An aspartate sits in a loop between two methionines, a negative charge with greasy neighbors on either side. It belongs to the site we are examining on an RNA methyltransferase from the Parcubacteria group, and our binder is a nanobody.

Here is the target: MAQRQVAVVLPSIRSAHNTGSFFRTADAAGVSKIYLAGYTAPPPHPHVLKVSLGAEESVPWEYCADPIDLATKLCDEGYQSVGVELTDYSVDFRKANYSDKVALWFGNEIHGLSPELQQLMDMMVKIPMHGLKESLNVSVAGGVMIYHVTHY

And here is the starting nanobody: QVQLVESGGGLVQAGGSLRLSCAASGRTLSIGAMGWFRQAQGKEREFVATIDWNVSELYYTNSVKGRFTISRDDATNTVYLQMNSLKPEDTAIYYCAALRRLLGLDIYTAANYDYWGQGTQVTVSS

The predicted pose of the binder on its target:
Amino acid sequence: MAQRQVAVVLPSIRSAHNTGSFFRTADAAGVSKIYLAGYTAPPPHPHVLKVSLGAEESVPWEYCADPIDLATKLCDEGYQSVGVELTDYSVDFRKANYSDKVALWFGNEIHGLSPELQQLMDMMVKIPMHGLKESLNVSVAGGVMIYHVTHY
Amino acid sequence: QVQLVESGGGLVQAGGSLRLSCAASGRTLSIGAMGWFRQAQGKEREFVATIDWNVSELYYTNSVKGRFTISRDDATNTVYLQMNSLKPEDTAIYYCAALRRLLGLDIYTAANYDYWGQGTQVTVSS
């Protein structure tokens, strides 16, 4: 089976620990690149490094100040932009059709993906919730989505 | 910037069959749904059938269920409409249409579709 080329986009992650966790997951799963935007703290921020434990040296990454410009850039490079968010129009992540080249977007811990960013996504997906909690921690959602899209 | 090219229309007697094709080219990654509308003389354009490309789900207007089959060839980005048991009421210009990014948009409403073909005439005689 052909493995998908997957990029991860973090447009407004508040927690440097969550950002660091994404680096570890990305290294483990074979993610091609991490894009950091807005106020997401990039390496060498100490709290990012504390959790990433060197993964920031193996996973290519770059910072782009404006996530709207980044969405346009990735569109022009041929990425399918997929937003991960519990919305009324998000499809079950297991039923969705992914392209060979996917950018997975993970939103702010409190506010999710802005309405403006959602309008730029090619598809919105969700991890269905079957218990009492209404959402997952964003880095946990990252683990689920990144492995699913990259390898399944 | 998607272009849609239809083919397969024509004249057929009642009870006959036609197969319409619509090939999409350009930036097809942005297509969330693709399908068919039709417009009979003196009437508004109406929904016929669509495929949701995100989850591969099929939708039909009630009057064509069981008679029409919509399908997709992923390799060529082509959507087909197999029309069997045709009736004079099916006479219309058939338009291929593509909806960019679904994002909560209704697939049944023509105004929501971003890209349209030129149309192909289907005429069903008695």

Every structure, and every verdict on whether a substitution strengthens, weakens or maintains binding, is computed rather than measured.

At the outset, the nanobody's CDR1 loop touches target Cys75. CDR2 hydrogen-bonds to target Asn97, while CDR3 reaches target Tyr89, Gln119 and Met121. Each mutant is built on the current lead and compared with it, and substitutions are always in the nanobody.

We begin with Val55Ile in CDR2, which ranks about level with the start. Both side chains rest against target Val91 and Lys95, so the extra carbon finds no new partner. We keep valine.

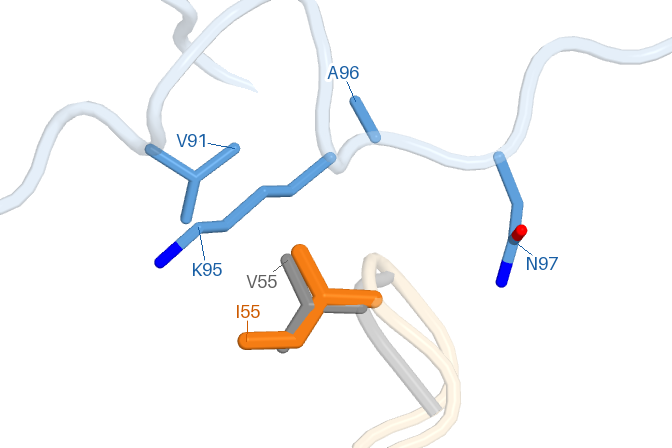
Val55Ile beside target Val91 and Lys95, with the old side chain gray, the new one orange and target residues blue. The close-ups each come from a single predicted structure, whose polar contacts are dashed; the text counts only contacts that most of the models share.

Ser30Ile in CDR1 with Leu103Arg in CDR3 ranks higher. Serine only grazes our aspartate, target Asp122, whereas isoleucine packs against both it and Gln80. Arginine keeps leucine's contacts with target Tyr89 and Gln119, and hydrogen-bonds to the Gln119 backbone. Elsewhere, binder Arg100 gains a salt bridge to Asp122, binder Thr28 meets target Asp76 and Gly78, and binder Arg27 leaves Cys75. We cannot divide the credit here, and both substitutions enter the current lead.

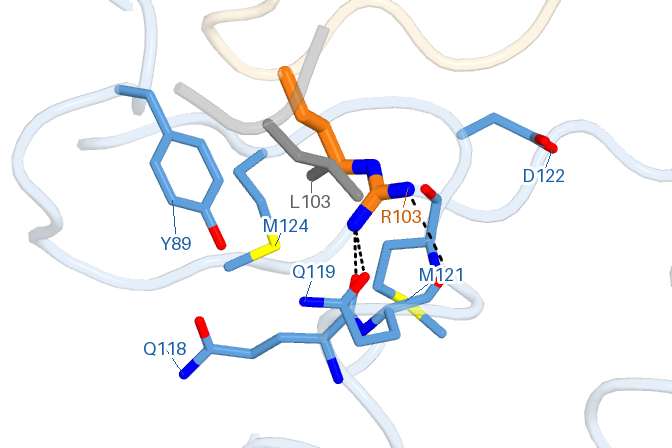
Leu103Arg beside target Tyr89 and Gln119.

Ile107Leu, in CDR3, is computed to be favorable and is carried forward. Neither isomer keeps a lasting contact with the target, but binder Arg101 now packs against Asp122. The effect may be indirect, through the shape of the loop.

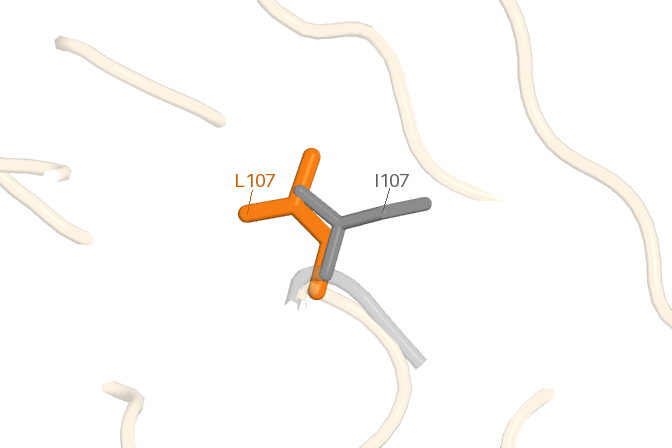
Ile107Leu, with no target residue near enough to draw.

With Asn54Thr in CDR2 and Gly104Ile in CDR3, predicted binding is far weaker. Threonine still engages target Asn97 and Met123 and adds Val91, while isoleucine reaches target Asp88 where glycine just brushed Tyr89. However, the nanobody shifts, losing the Arg100 salt bridge and the contact between its Ile30 and target Gln80. Those losses may outweigh the gains, which include a bridge from binder Arg27 to Asp122.

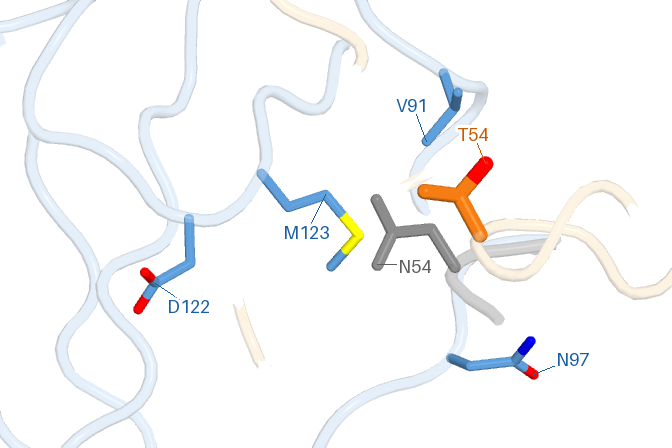
Asn54Thr near target Val91, Asn97 and Met123.

Pairing Val55Ile with Arg103Leu leaves the ranking essentially unchanged, and the current lead stands. Position 55 stays against target Val91. Leucine gives up the hydrogen bonds to target Gln119 but adds packing with Met121, perhaps an even trade.

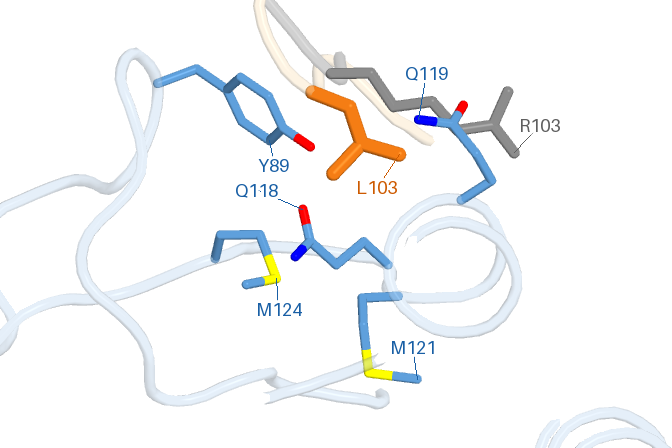
Arg103Leu near target Tyr89, Gln119 and Met121.

Ser56Thr in CDR2 with Arg100Tyr in CDR3 underperforms badly in silico. In the current lead, serine hydrogen-bonds to target Asn97 and arginine pairs with Asp122. A neutral tyrosine cannot supply that salt bridge, a plausible cause, but the mutant cannot be placed reliably and threonine may share the blame.

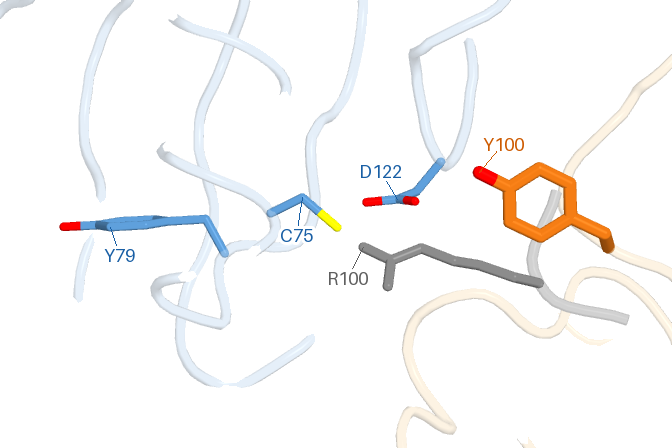
Arg100Tyr near target Cys75, Tyr79 and Asp122.

Thr28Trp with Ile30Tyr puts two aromatic residues in CDR1 and ranks lower. Tyrosine retains isoleucine's partners, but tryptophan exchanges threonine's packing against target Gly78 for glancing contact with Cys75 and Asp76. Binder Arg101 also loses packing with target Met121 and Asp122, suggesting that the added bulk fits poorly.

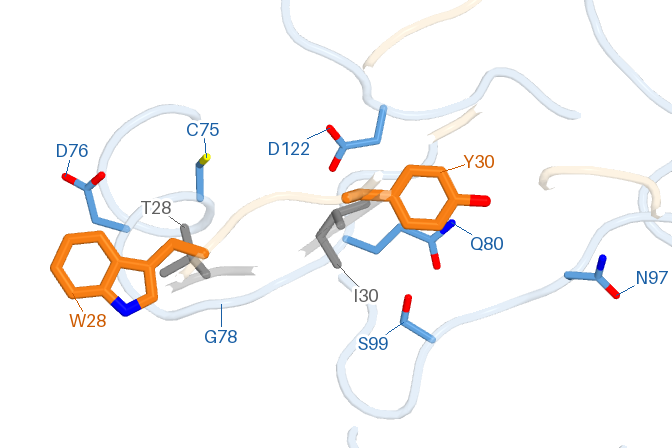
Thr28Trp and Ile30Tyr near target Gly78, Gln80 and Asp122.

What about Ile30Leu alone? It is predicted to destabilize the complex severely, and no trustworthy arrangement emerges. The two residues have the same size and similar hydrophobicity, so isoleucine's fit against target Gln80 and Asp122 probably depends on its shape, with a branch close to the backbone.

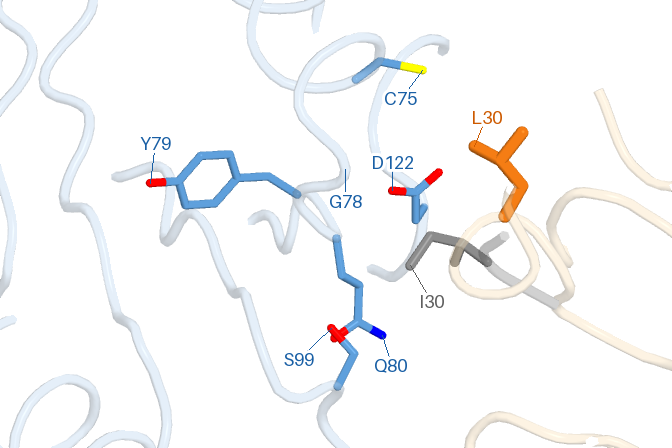
Ile30Leu laid onto the current lead's pose, near target Gln80 and Asp122.

Thr28Arg with Asn54Gly is computed to be strongly unfavorable. Arginine keeps contact with target Gly78 and adds a hydrogen bond to the Asp76 backbone. Glycine preserves backbone bonding to target Asn97 but loses Met123. That loss, or a more flexible CDR2, may matter, though the contacts hardly explain so large a drop.

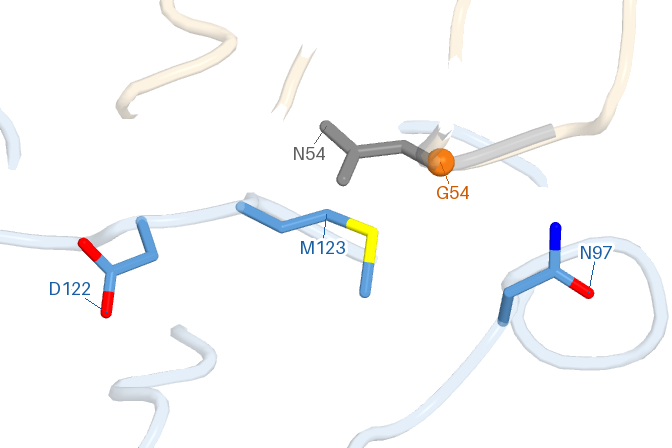
Asn54Gly near target Asn97 and Met123.

Combine Asn54Arg with Arg101His in CDR3, and the mutant ranks far lower, with no dependable pose. In the current lead, Arg101 lies along target Leu120, Met121 and Asp122, hydrogen-bonding to the Leu120 backbone and forming a salt bridge with the aspartate. Histidine, shorter and mostly neutral, is unlikely to do all that, and a long arginine at 54 may also fit badly.

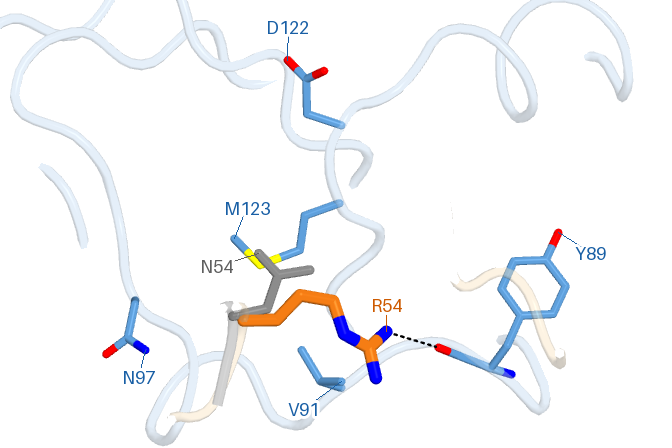
Asn54Arg near target Val91, Asn97 and Met123.

For Thr28Arg with Arg101Glu, predicted binding is much weaker. The modelled complex is too uncertain for us to read contacts. Still, glutamate puts a negative charge where arginine paired with target Asp122, so repulsion is a reasonable suspicion.

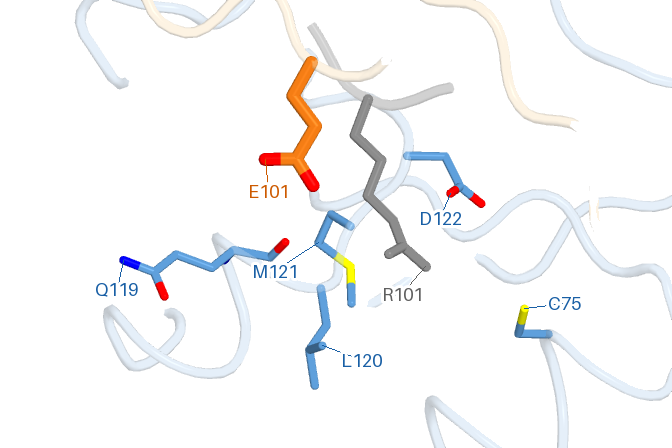
Arg101Glu near target Leu120, Met121 and Asp122.

Ile30Ser with Arg103Leu restores two starting residues and underperforms by a wide margin in silico. The nanobody moves, leaving serine scarcely in reach of target Asp122 and leucine only skimming Tyr89 and Gln119. Binder Arg100 loses its salt bridge, and binder Arg101 its hydrogen bond to target Leu120.

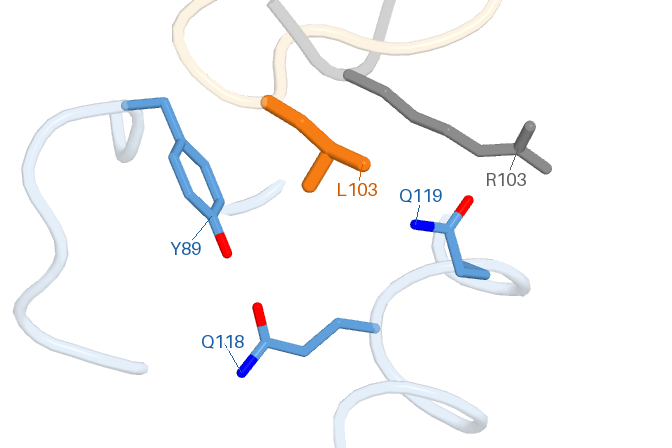
Arg103Leu near target Tyr89, Gln118 and Gln119.

Arg103Leu by itself ranks about the same as the current lead, so arginine stays. Leucine loses the hydrogen bonds but packs against target Tyr89, Gln119 and Met123. This points to Ile30Ser as the main liability in the previous pair.

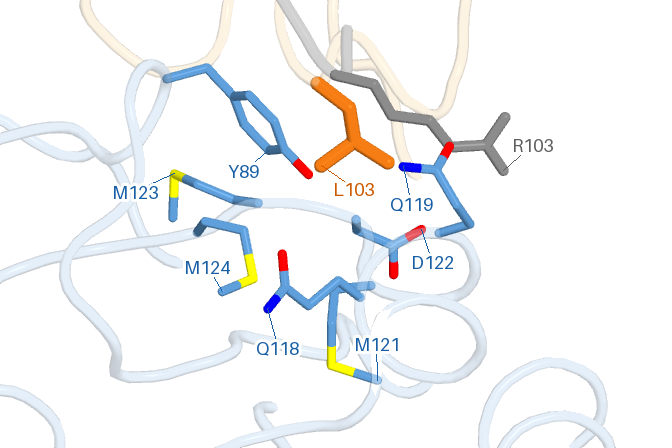
Arg103Leu near target Tyr89, Gln119 and Met123.

Val55Ile with Tyr108Arg in CDR3 outperforms the current lead in silico, and we keep both. Isoleucine touches target Val91 just as valine does, and neither residue at 108 holds a steady target contact, so the contacts do not explain the gain. The earlier neutrality of Val55Ile hints at a role for Arg108, but that substitution is not tested alone.

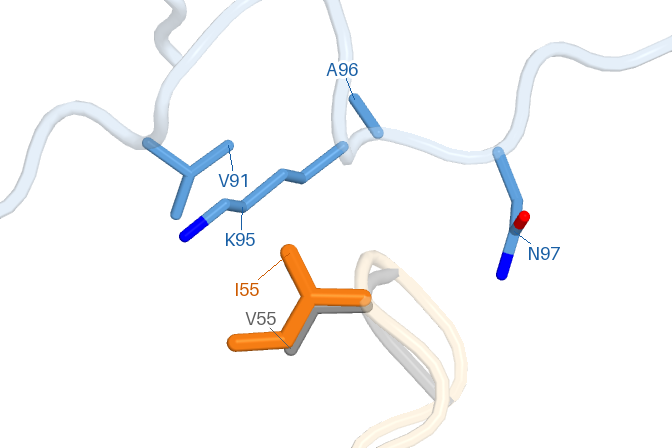
Val55Ile near target Val91 and Lys95.

Asn54Ser with Arg103His is computed to be unfavorable. Serine maintains backbone bonding to target Asn97 but no longer reaches Met123. Histidine still lies against target Tyr89 and Gln119, swapping the Gln119 hydrogen bonds for one to the Met121 backbone. Either substitution could be responsible.

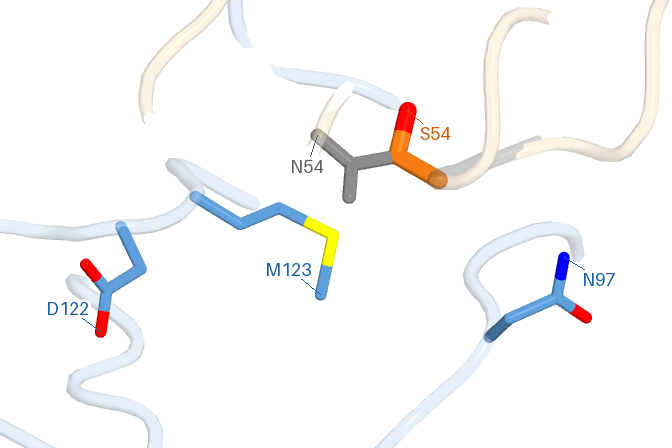
Asn54Ser near target Asn97 and Met123.

Thr28Ser with Ile30Leu ranks lower. Serine, lacking threonine's methyl group, lets go of target Gly78, and leucine keeps Gln80 but loses Asp122. This again suggests that CDR1 depends on a close match of shape.

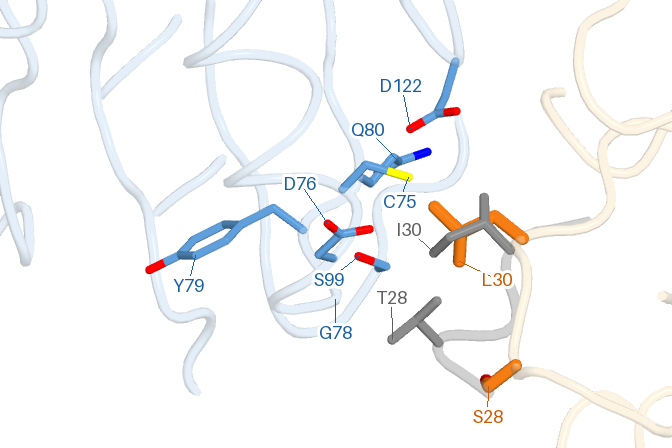
Thr28Ser and Ile30Leu near target Gly78, Gln80 and Asp122.

Ile30Arg with Trp53Leu in CDR2 is predicted to destabilize the complex. Arginine retains isoleucine's partners and adds hydrogen bonds to target Ser99 and the Gly78 backbone, while position 53 keeps its backbone bond to target Asn97. But binder Thr28 loses target Gly78, and binder Arg101 trades packing against Met121 for a hydrogen bond. The new polar contacts apparently fail to offset the lost packing or the missing tryptophan.

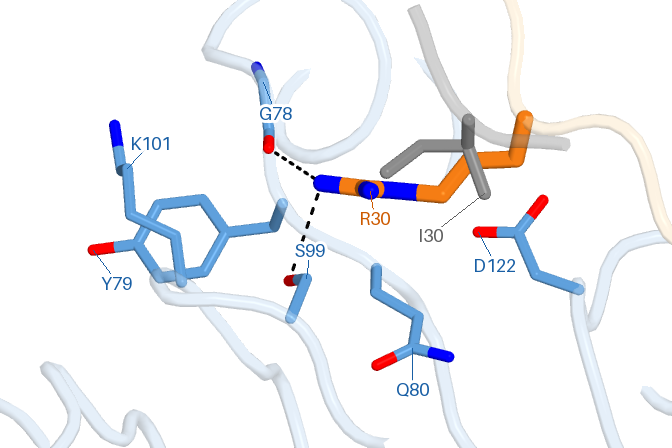
Ile30Arg near target Gly78, Gln80, Ser99 and Asp122.

With Ser56Gln and Gly104Trp, predicted binding is far weaker, and the nanobody finds no convincing placement. Serine's hydrogen bond to target Asn97 may require a short side chain, and glycine's spot beside target Tyr89 may have little room for a ring.

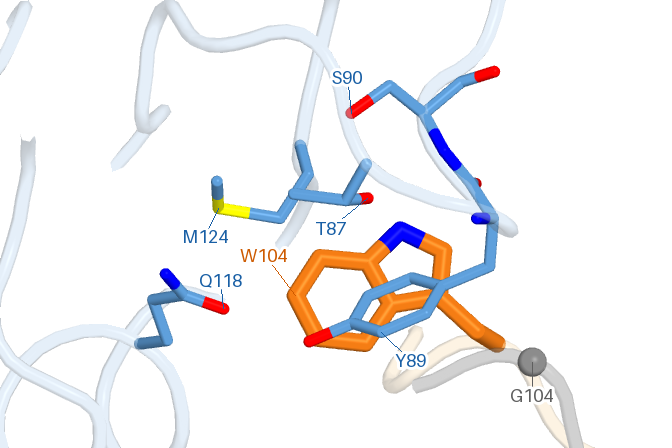
Gly104Trp laid onto the current lead's pose, near target Thr87, Tyr89 and Ser90.

The best design overall therefore carries Ser30Ile, Val55Ile, Leu103Arg, Ile107Leu and Tyr108Arg. It ranks far higher than the start, and its interface is predicted with confidence.

Here is its sequence: QVQLVESGGGLVQAGGSLRLSCAASGRTLIIGAMGWFRQAQGKEREFVATIDWNISELYYTNSVKGRFTISRDDATNTVYLQMNSLKPEDTAIYYCAALRRLRGLDLRTAANYDYWGQGTQVTVSS

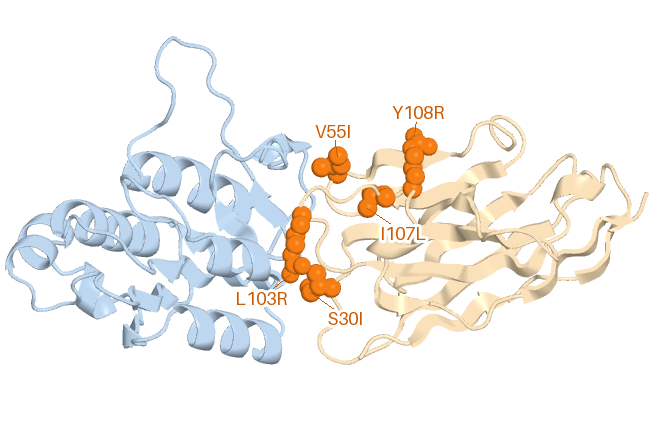
The whole final complex, with the target pale blue, the nanobody pale orange and side chains that differ from the start as orange spheres.

So what does this target want? The predictions favor surrounding its Asp122 with positive charge and well-shaped packing: binder Arg100 and Arg101 supply salt bridges, while binder Ile30 rests against the aspartate and target Gln80. Nearby, they favor threonine at binder position 28 against target Gly78. In CDR2, the preferred arrangement holds target Asn97 through the backbones of binder Trp53 and Asn54 and the side chain of Ser56, with Asn54 also touching target Met123.

There is more freedom at binder position 55, where valine or isoleucine covers target Val91, and at 103, where arginine or leucine lies against target Tyr89 and Gln119. Binder Leu107 and Arg108 belong to the favored design despite having no steady target contact.

The predictions argue against replacing Ile30, even with leucine. With less certainty, because these substitutions come in pairs, they also discourage removing the positive charge at 100 or 101, replacing Thr28 or Asn54, and enlarging Ser56 or Gly104.